Side-chain swaps in a nanobody against a bacterial periplasmic protein

The target is a periplasmic protein from Gammaproteobacteria, annotated as containing a protein prenylyltransferase domain. The sequence used here may be just one domain of it.

Target: MNYNKGKKDDAAYYFASVVKNYPKSPKAADAMYKVGVIMQDKGDTAKAKAVYQQVINKYPGTDGAKQAQKRLNAM

Starting nanobody (VHH): EVQLLESGGGEVQPGGSLRLSCAASGFTISRAQLSWYRQAPGKQREWVSVIFAADFIVYAESVKGRFTISRDNAKNTLYLQMSSLRAEDTAVYYCTSDFVPRSFPSGGKKYWGQGTLVTVKP

The two are predicted to dock like this:
Amino acid sequence: MNYNKGKKDDAAYYFASVVKNYPKSPKAADAMYKVGVIMQDKGDTAKAKAVYQQVINKYPGTDGAKQAQKRLNAM
Amino acid sequence: EVQLLESGGGEVQPGGSLRLSCAASGFTISRAQLSWYRQAPGKQREWVSVIFAADFIVYAESVKGRFTISRDNAKNTLYLQMSSLRAEDTAVYYCTSDFVPRSFPSGGKKYWGQGTLVTVKP
Repeated sequence: MNYNKGKKDDAAYYFASVVKNYPKSPKAADAMYKVGVIMQDKGDTAKAKAVYQQVINKYPGTDGAKQAQKRLNAM
Repeated sequence: EVQLLESGGGEVQPGGSLRLSCAASGFTISRAQLSWYRQAPGKQREWVSVIFAADFIVYAESVKGRFTISRDNAKNTLYLQMSSLRAEDTAVYYCTSDFVPRSFPSGGKKYWGQGTLVTVKP
């Protein structure tokens, strides 16, 4: 069994909760970006792209948005 | 034993609305990552929407603004409210669970329903 997948799912849960509960926090962009990375690492490419686009749209000019754009460009 | 059962499909005119349901058993959906996918005749299965824990929601661009994903934790049921339906929305719709949060260490196992057919008349 893949124990590391369980850890990634727990991390995804945590980051999604940060975005939902604290949408105006300076860290929300970073948290949403990390959800995208987790989806990409799991092979959920369509979900990952959509999450990255949402970071860019909701948090323009942040480090999270810049990183999300880099991911999209490489996909 | 994890099971997902879709219902609510049918025929509808263009511009119409349908609500799809996905009843889950064998796990509690409140912390699950749940998705809708669809497969049109002769096409590859495509992702439609995902709801993460704490109701963080993402949509495919083709359905944004027309479809709404939600869940009712008391009924252990996922929903997809579809509106402004178009002929290109005709497909078999599937709900999935990308993981079952309390199925440690079986994380990563993806569960699929049998699908429900949505037909948008030309």

The site is mostly helical. It combines nonpolar target residues, including A16, M32, V35, M39, A50 and V51, with charged ones such as K5, D9, D10, K42, D44 and K47. All structures are models, and each swap's effect on binding is computed, not measured. Every mutant is built on and compared with the current lead, initially the starting nanobody.

1. P105G replaces a CDR3 proline that has no stable contact with the target. Predicted affinity is essentially unchanged, and the swap is dropped. Glycine finds no partner either, although the binder's G108 backbone gains a hydrogen bond to target K5.

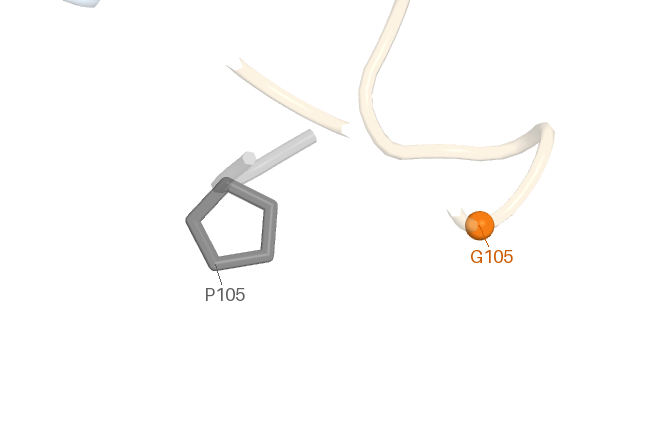
P105G, with the old binder overlaid on the new pose, the old side chain gray and the new orange; target residues, blue in close-ups, are too distant to appear. The close-ups each come from a single predicted structure, whose polar contacts are dashed; only those that persist from model to model count as bonds in the text.

2. Q33E/P101S changes a CDR1 glutamine resting against target M39 and a CDR3 proline with no steady partner. The mutant comes out ahead in the prediction and becomes the current lead. E33 forms salt bridges with target K42 and K47, while S101 only grazes target D10. The charge pairs probably outweigh repulsion from nearby target D44, though neither swap is tested alone.

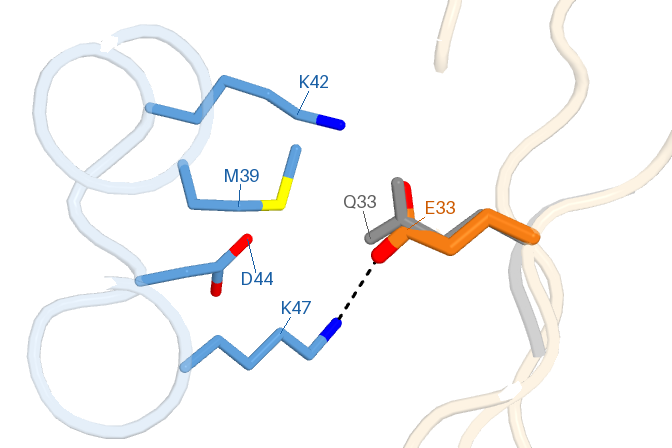
Q33E with target M39, K42, D44 and K47.

3. F56L/V58K alters two CDR2 residues: F56 lies against target A16, M32 and V35, and V58 against target A50 and V51. Predicted affinity is far lower, so the lead stands. No reliable pose emerges. Shrinking one hydrophobic side chain and charging another plausibly spoils the match to this nonpolar surface.

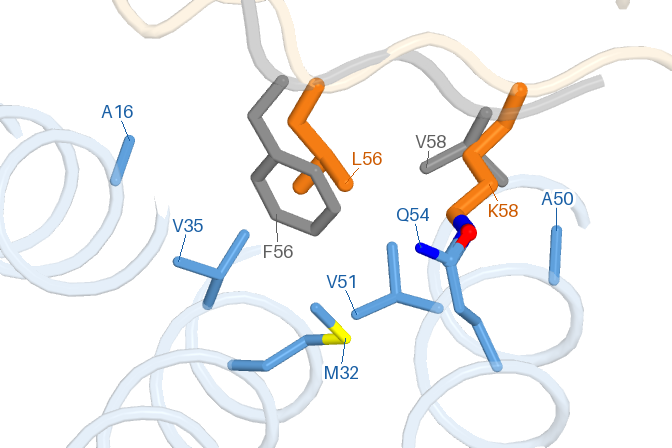
F56L/V58K with target A16, M32, V35, A50, V51 and Q54.

4. F99Y/R102V acts on CDR3, where F99 brushes target D9 and R102 forms a salt bridge with target D10. The prediction is about level, and neither swap is kept. Y99 lightly touches both aspartates, V102 loses contact, and binder Y37 gains a hydrogen bond to target D44. The arginine's bridge appears dispensable.

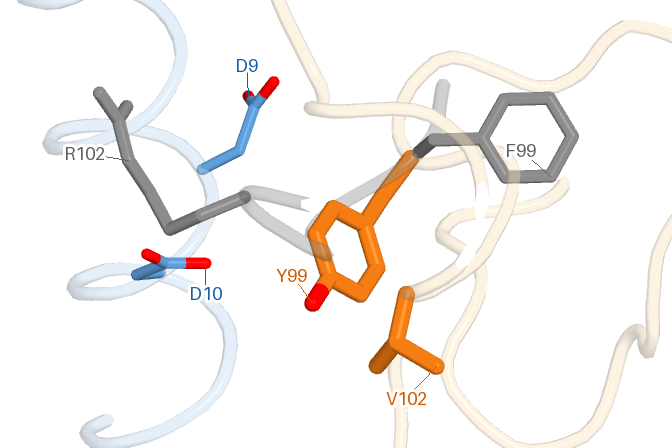
F99Y/R102V with target D9 and D10, the old binder overlaid on the new pose.

5. V58H/S101G replaces the valine on target A50 and V51 and the serine grazing target D10. This is an equally good predicted binder, or nearly so, and the lead stays. H58 leans on target V51 and Q54, while G101 still skims D10. Histidine may simply trade one contact for another.

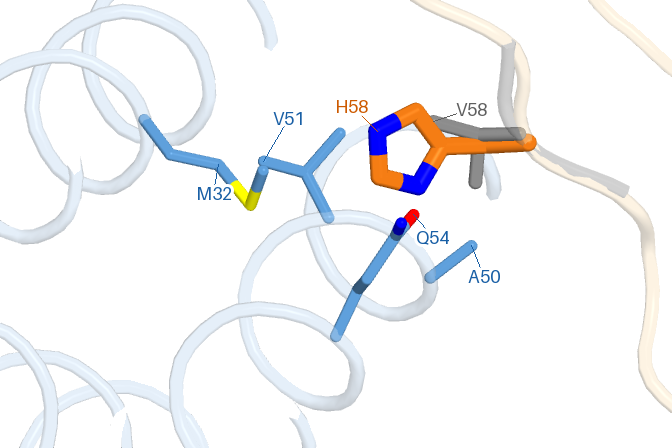
V58H with target M32, A50, V51 and Q54.

6. R102G/F104S removes the arginine paired with target D10 and a phenylalanine with no steady contact. Predicted affinity holds, and the swaps are set aside. Neither new residue engages the target. Binder D98 gains a salt bridge with target K5, which may offset the lost one.

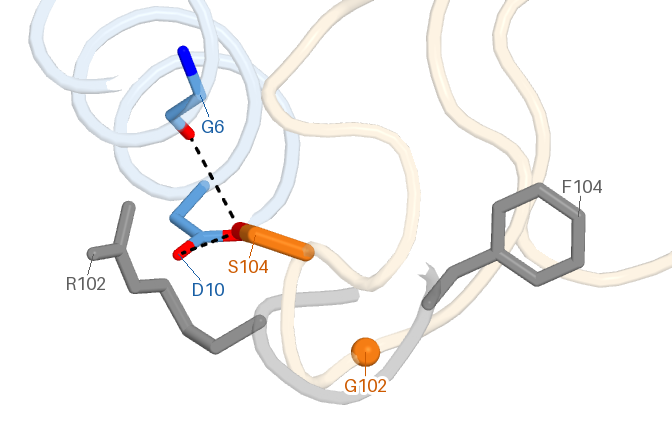
R102G/F104S with target G6 and D10, the old binder overlaid on the new pose.

7. A54G/G107A changes a CDR2 alanine against target K20 and a CDR3 glycine without a partner. The mutant is predicted to bind more tightly, and both swaps join the lead. G54 just reaches target A16 and K20, and A107 brushes target N2. Elsewhere, binder Y37 and D98 gain bonds to target D44 and K5, while E33 loses its bridge to target K42. Both E33 and D98 cease to sit near the like-charged D44, so the benefit may be indirect; it cannot be assigned to either swap.

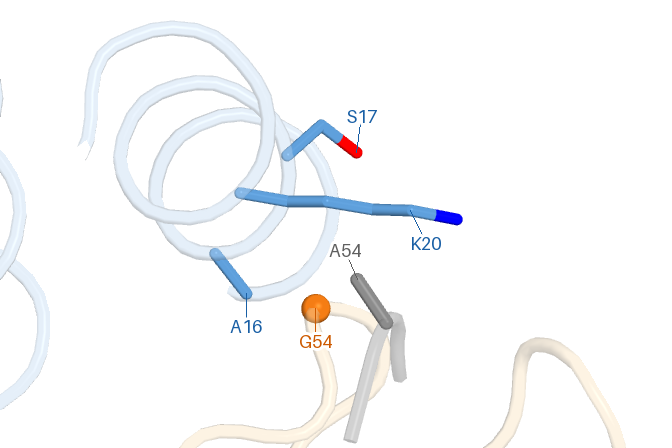
A54G with target A16, S17 and K20.

8. F56L/K109T replaces the ring now covering target A16, V19, M32 and V35, and a CDR3 lysine skimming target K5. It comes out behind in the prediction and is discarded. L56 reaches only A16 and V35, and T109 has no lasting contact. Reduced nonpolar packing is a likely cause.

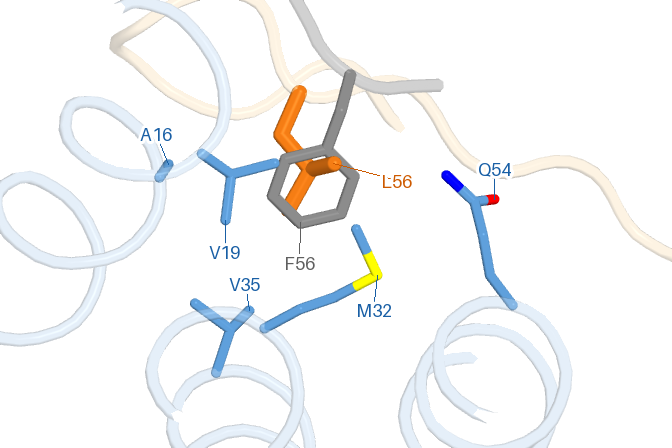
F56L with target A16, V19, M32, V35 and Q54.

9. F56L alone takes the same ring off those four target residues. Predicted affinity is lower, and the lead keeps phenylalanine. Leucine retains target A16, M32 and V35 but misses V19. This swap is enough to do harm, probably because a smaller, branched side chain fills the patch less well.

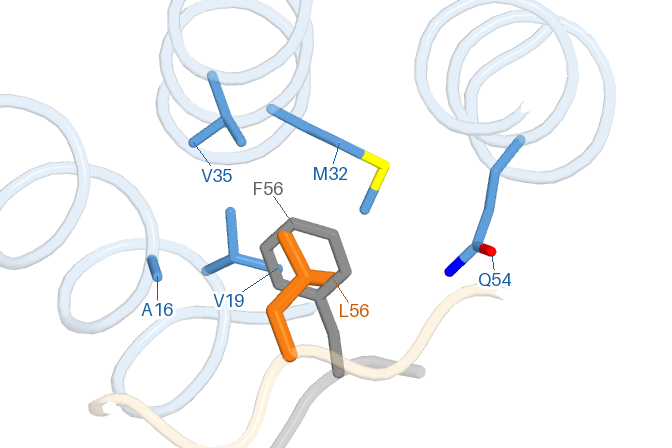
F56L alone, with target A16, V19, M32, V35 and Q54.

10. R31L/F56S changes that ring again, along with a CDR1 arginine that lies against and hydrogen-bonds to target Y13. The result is a far poorer predicted binder and is dropped. The pose shifts, with L31 against target K20 and S56 hydrogen-bonded to target K58. Abandoning the nonpolar patch probably hurts, as may losing the Y13 contact.

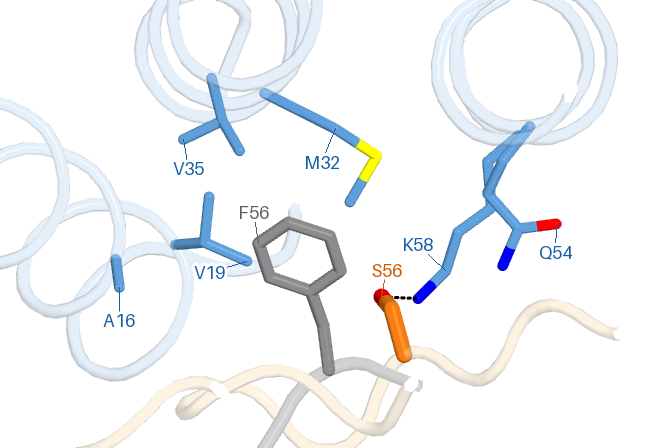
F56S with target A16, V19, M32, V35, Q54 and K58.

11. V58Y puts a large aromatic residue where valine meets target A50 and V51. Predicted affinity falls sharply, so valine stays. The model gives no trustworthy pose to inspect. Since histidine was tolerated in mutant 5, the longer tyrosine may exceed the available room.

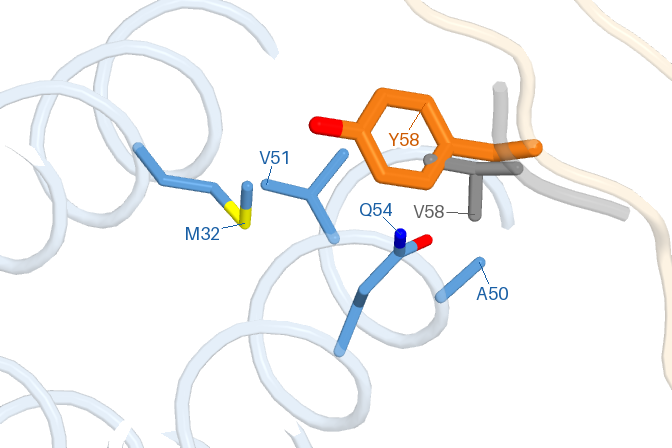
V58Y with target M32, A50, V51 and Q54.

12. E33Y/I57Y replaces the glutamate that touches target M39 and pairs with target K47, and a CDR2 isoleucine whose backbone hydrogen-bonds to target Q54. The mutant is predicted to bind more weakly and is not kept. Y33 contacts target D9, A12 and M39, while Y57 preserves the backbone bond. The new packing may be a poor substitute for a charge pair.

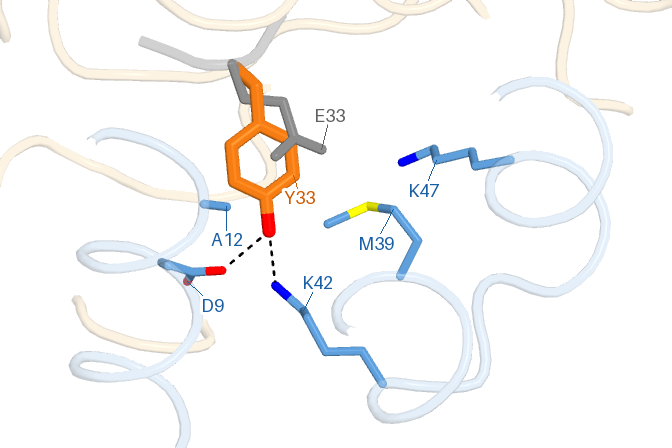
E33Y with target D9, A12, M39, K42 and K47.

13. S106I/G108Y enlarges two CDR3 residues: S106 grazes target G6 and D10, and the G108 backbone hydrogen-bonds to target K5. Predicted affinity is lower, leaving the lead unchanged. I106 loses contact, Y108 lies against target K5 and K42, and binder F52 and F56 each lose a nonpolar contact. Bulk in this loop may disturb the wider interface.

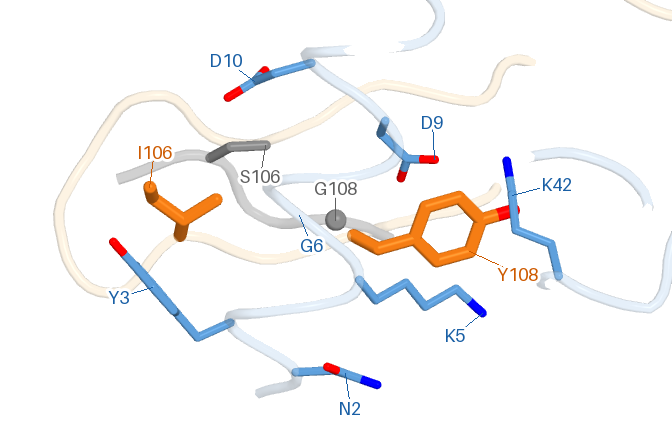
S106I/G108Y with target N2, Y3, K5, G6, D9, D10 and K42.

14. G54L/D98W changes the glycine skimming target A16 and K20, and a CDR3 aspartate that bridges target K5 and K42 near target D9. It finishes far behind in the prediction and is discarded. L54 rests on target S17 and K20, while W98 scarcely reaches D9 and K42. The lost salt bridges are a likely cost, though leucine may contribute.

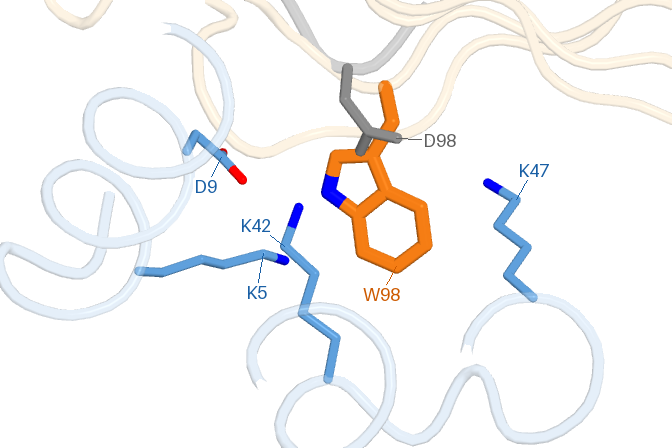
D98W with target K5, D9, K42 and K47.

15. G54N/F56Y alters the same glycine and adds a hydroxyl to the ring on target A16, V19, M32 and V35. Predicted binding is much weaker, and the lead stands. In a shifted pose, N54 hydrogen-bonds to the target's A16 backbone and touches K20, while Y56 meets target M32 and Q54. Binder F52 leaves target M39 and V51. The hydroxyl may suit the nonpolar patch poorly, but asparagine could also drive the shift.

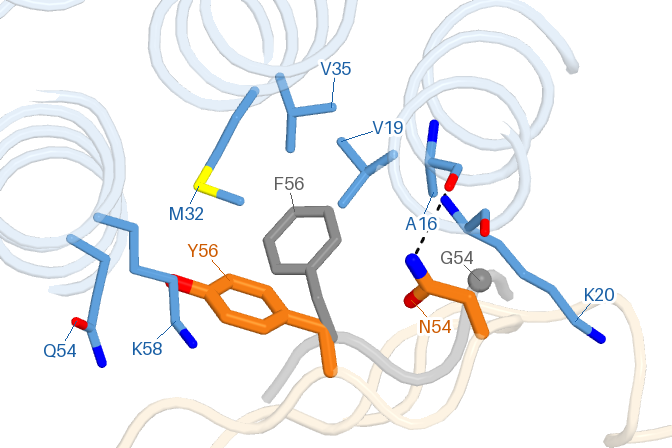
G54N/F56Y with target A16, V19, K20, M32, V35, Q54 and K58.

16. K110T replaces a CDR3 lysine that sits near target K47. Predicted affinity is higher, making this the current lead. T110 hydrogen-bonds to target K5. This single swap probably helps by both removing repulsion between lysines and adding a polar contact.

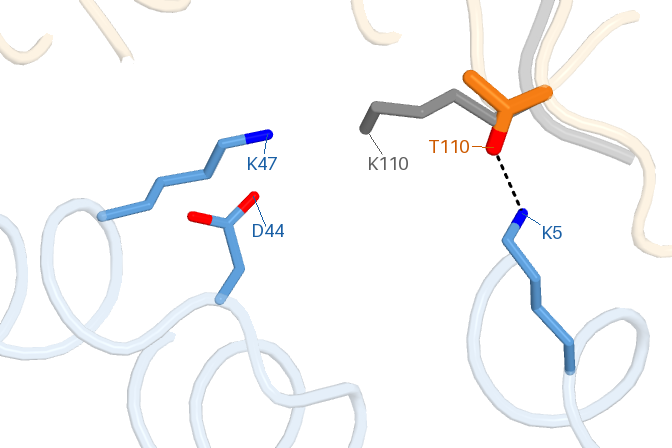
K110T with target K5, D44 and K47.

17. E33M/I57T replaces the glutamate, now bridging target K42 and K47, and the isoleucine whose backbone bonds to target Q54. This is a much poorer predicted binder and is dropped. M33 lies against target V35, M39 and K47, and T57 keeps the backbone bond, but the pose moves and binder W47, V50 and F52 each lose a contact. As in mutant 12, the missing charge is a plausible cause, though both mutants also change position 57.

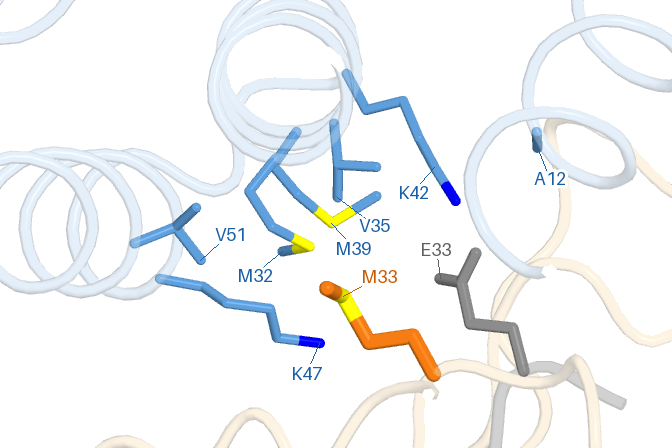
E33M with target A12, M32, V35, M39, K42, K47 and V51.

The best design overall carries Q33E/A54G/P101S/G107A/K110T. It is a far better predicted binder than the start, with a confidently modelled interface.

Final nanobody: EVQLLESGGGEVQPGGSLRLSCAASGFTISRAELSWYRQAPGKQREWVSVIFAGDFIVYAESVKGRFTISRDNAKNTLYLQMSSLRAEDTAVYYCTSDFVSRSFPSAGKTYWGQGTLVTVKP

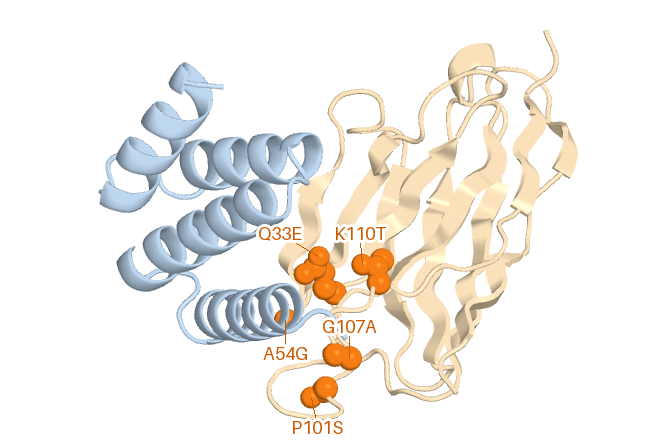
The final complex, with the target pale blue, the binder pale orange and side chains that differ from the start as orange spheres.

Against this target, the predictions favor a closely fitted hydrophobic CDR2: F52 on target V35, M39 and V51, F56 on target M32 and V35, and a compact residue at 58 against target A50 and V51. Binder W47 adds framework packing, and R31 holds target Y13. Around this core, they favor acids at binder 33 and 98 and a neutral, polar threonine at 110, all facing target lysines. Small residues appear preferable at binder 54, 106 and 108, though that evidence comes from paired swaps, while 99, 102, 104 and 105 tolerate the changes tried. The predictions argue against replacing F56, putting tyrosine or probably lysine at 58, trading the two acids for hydrophobic residues, or leaving a positive charge beside target K47.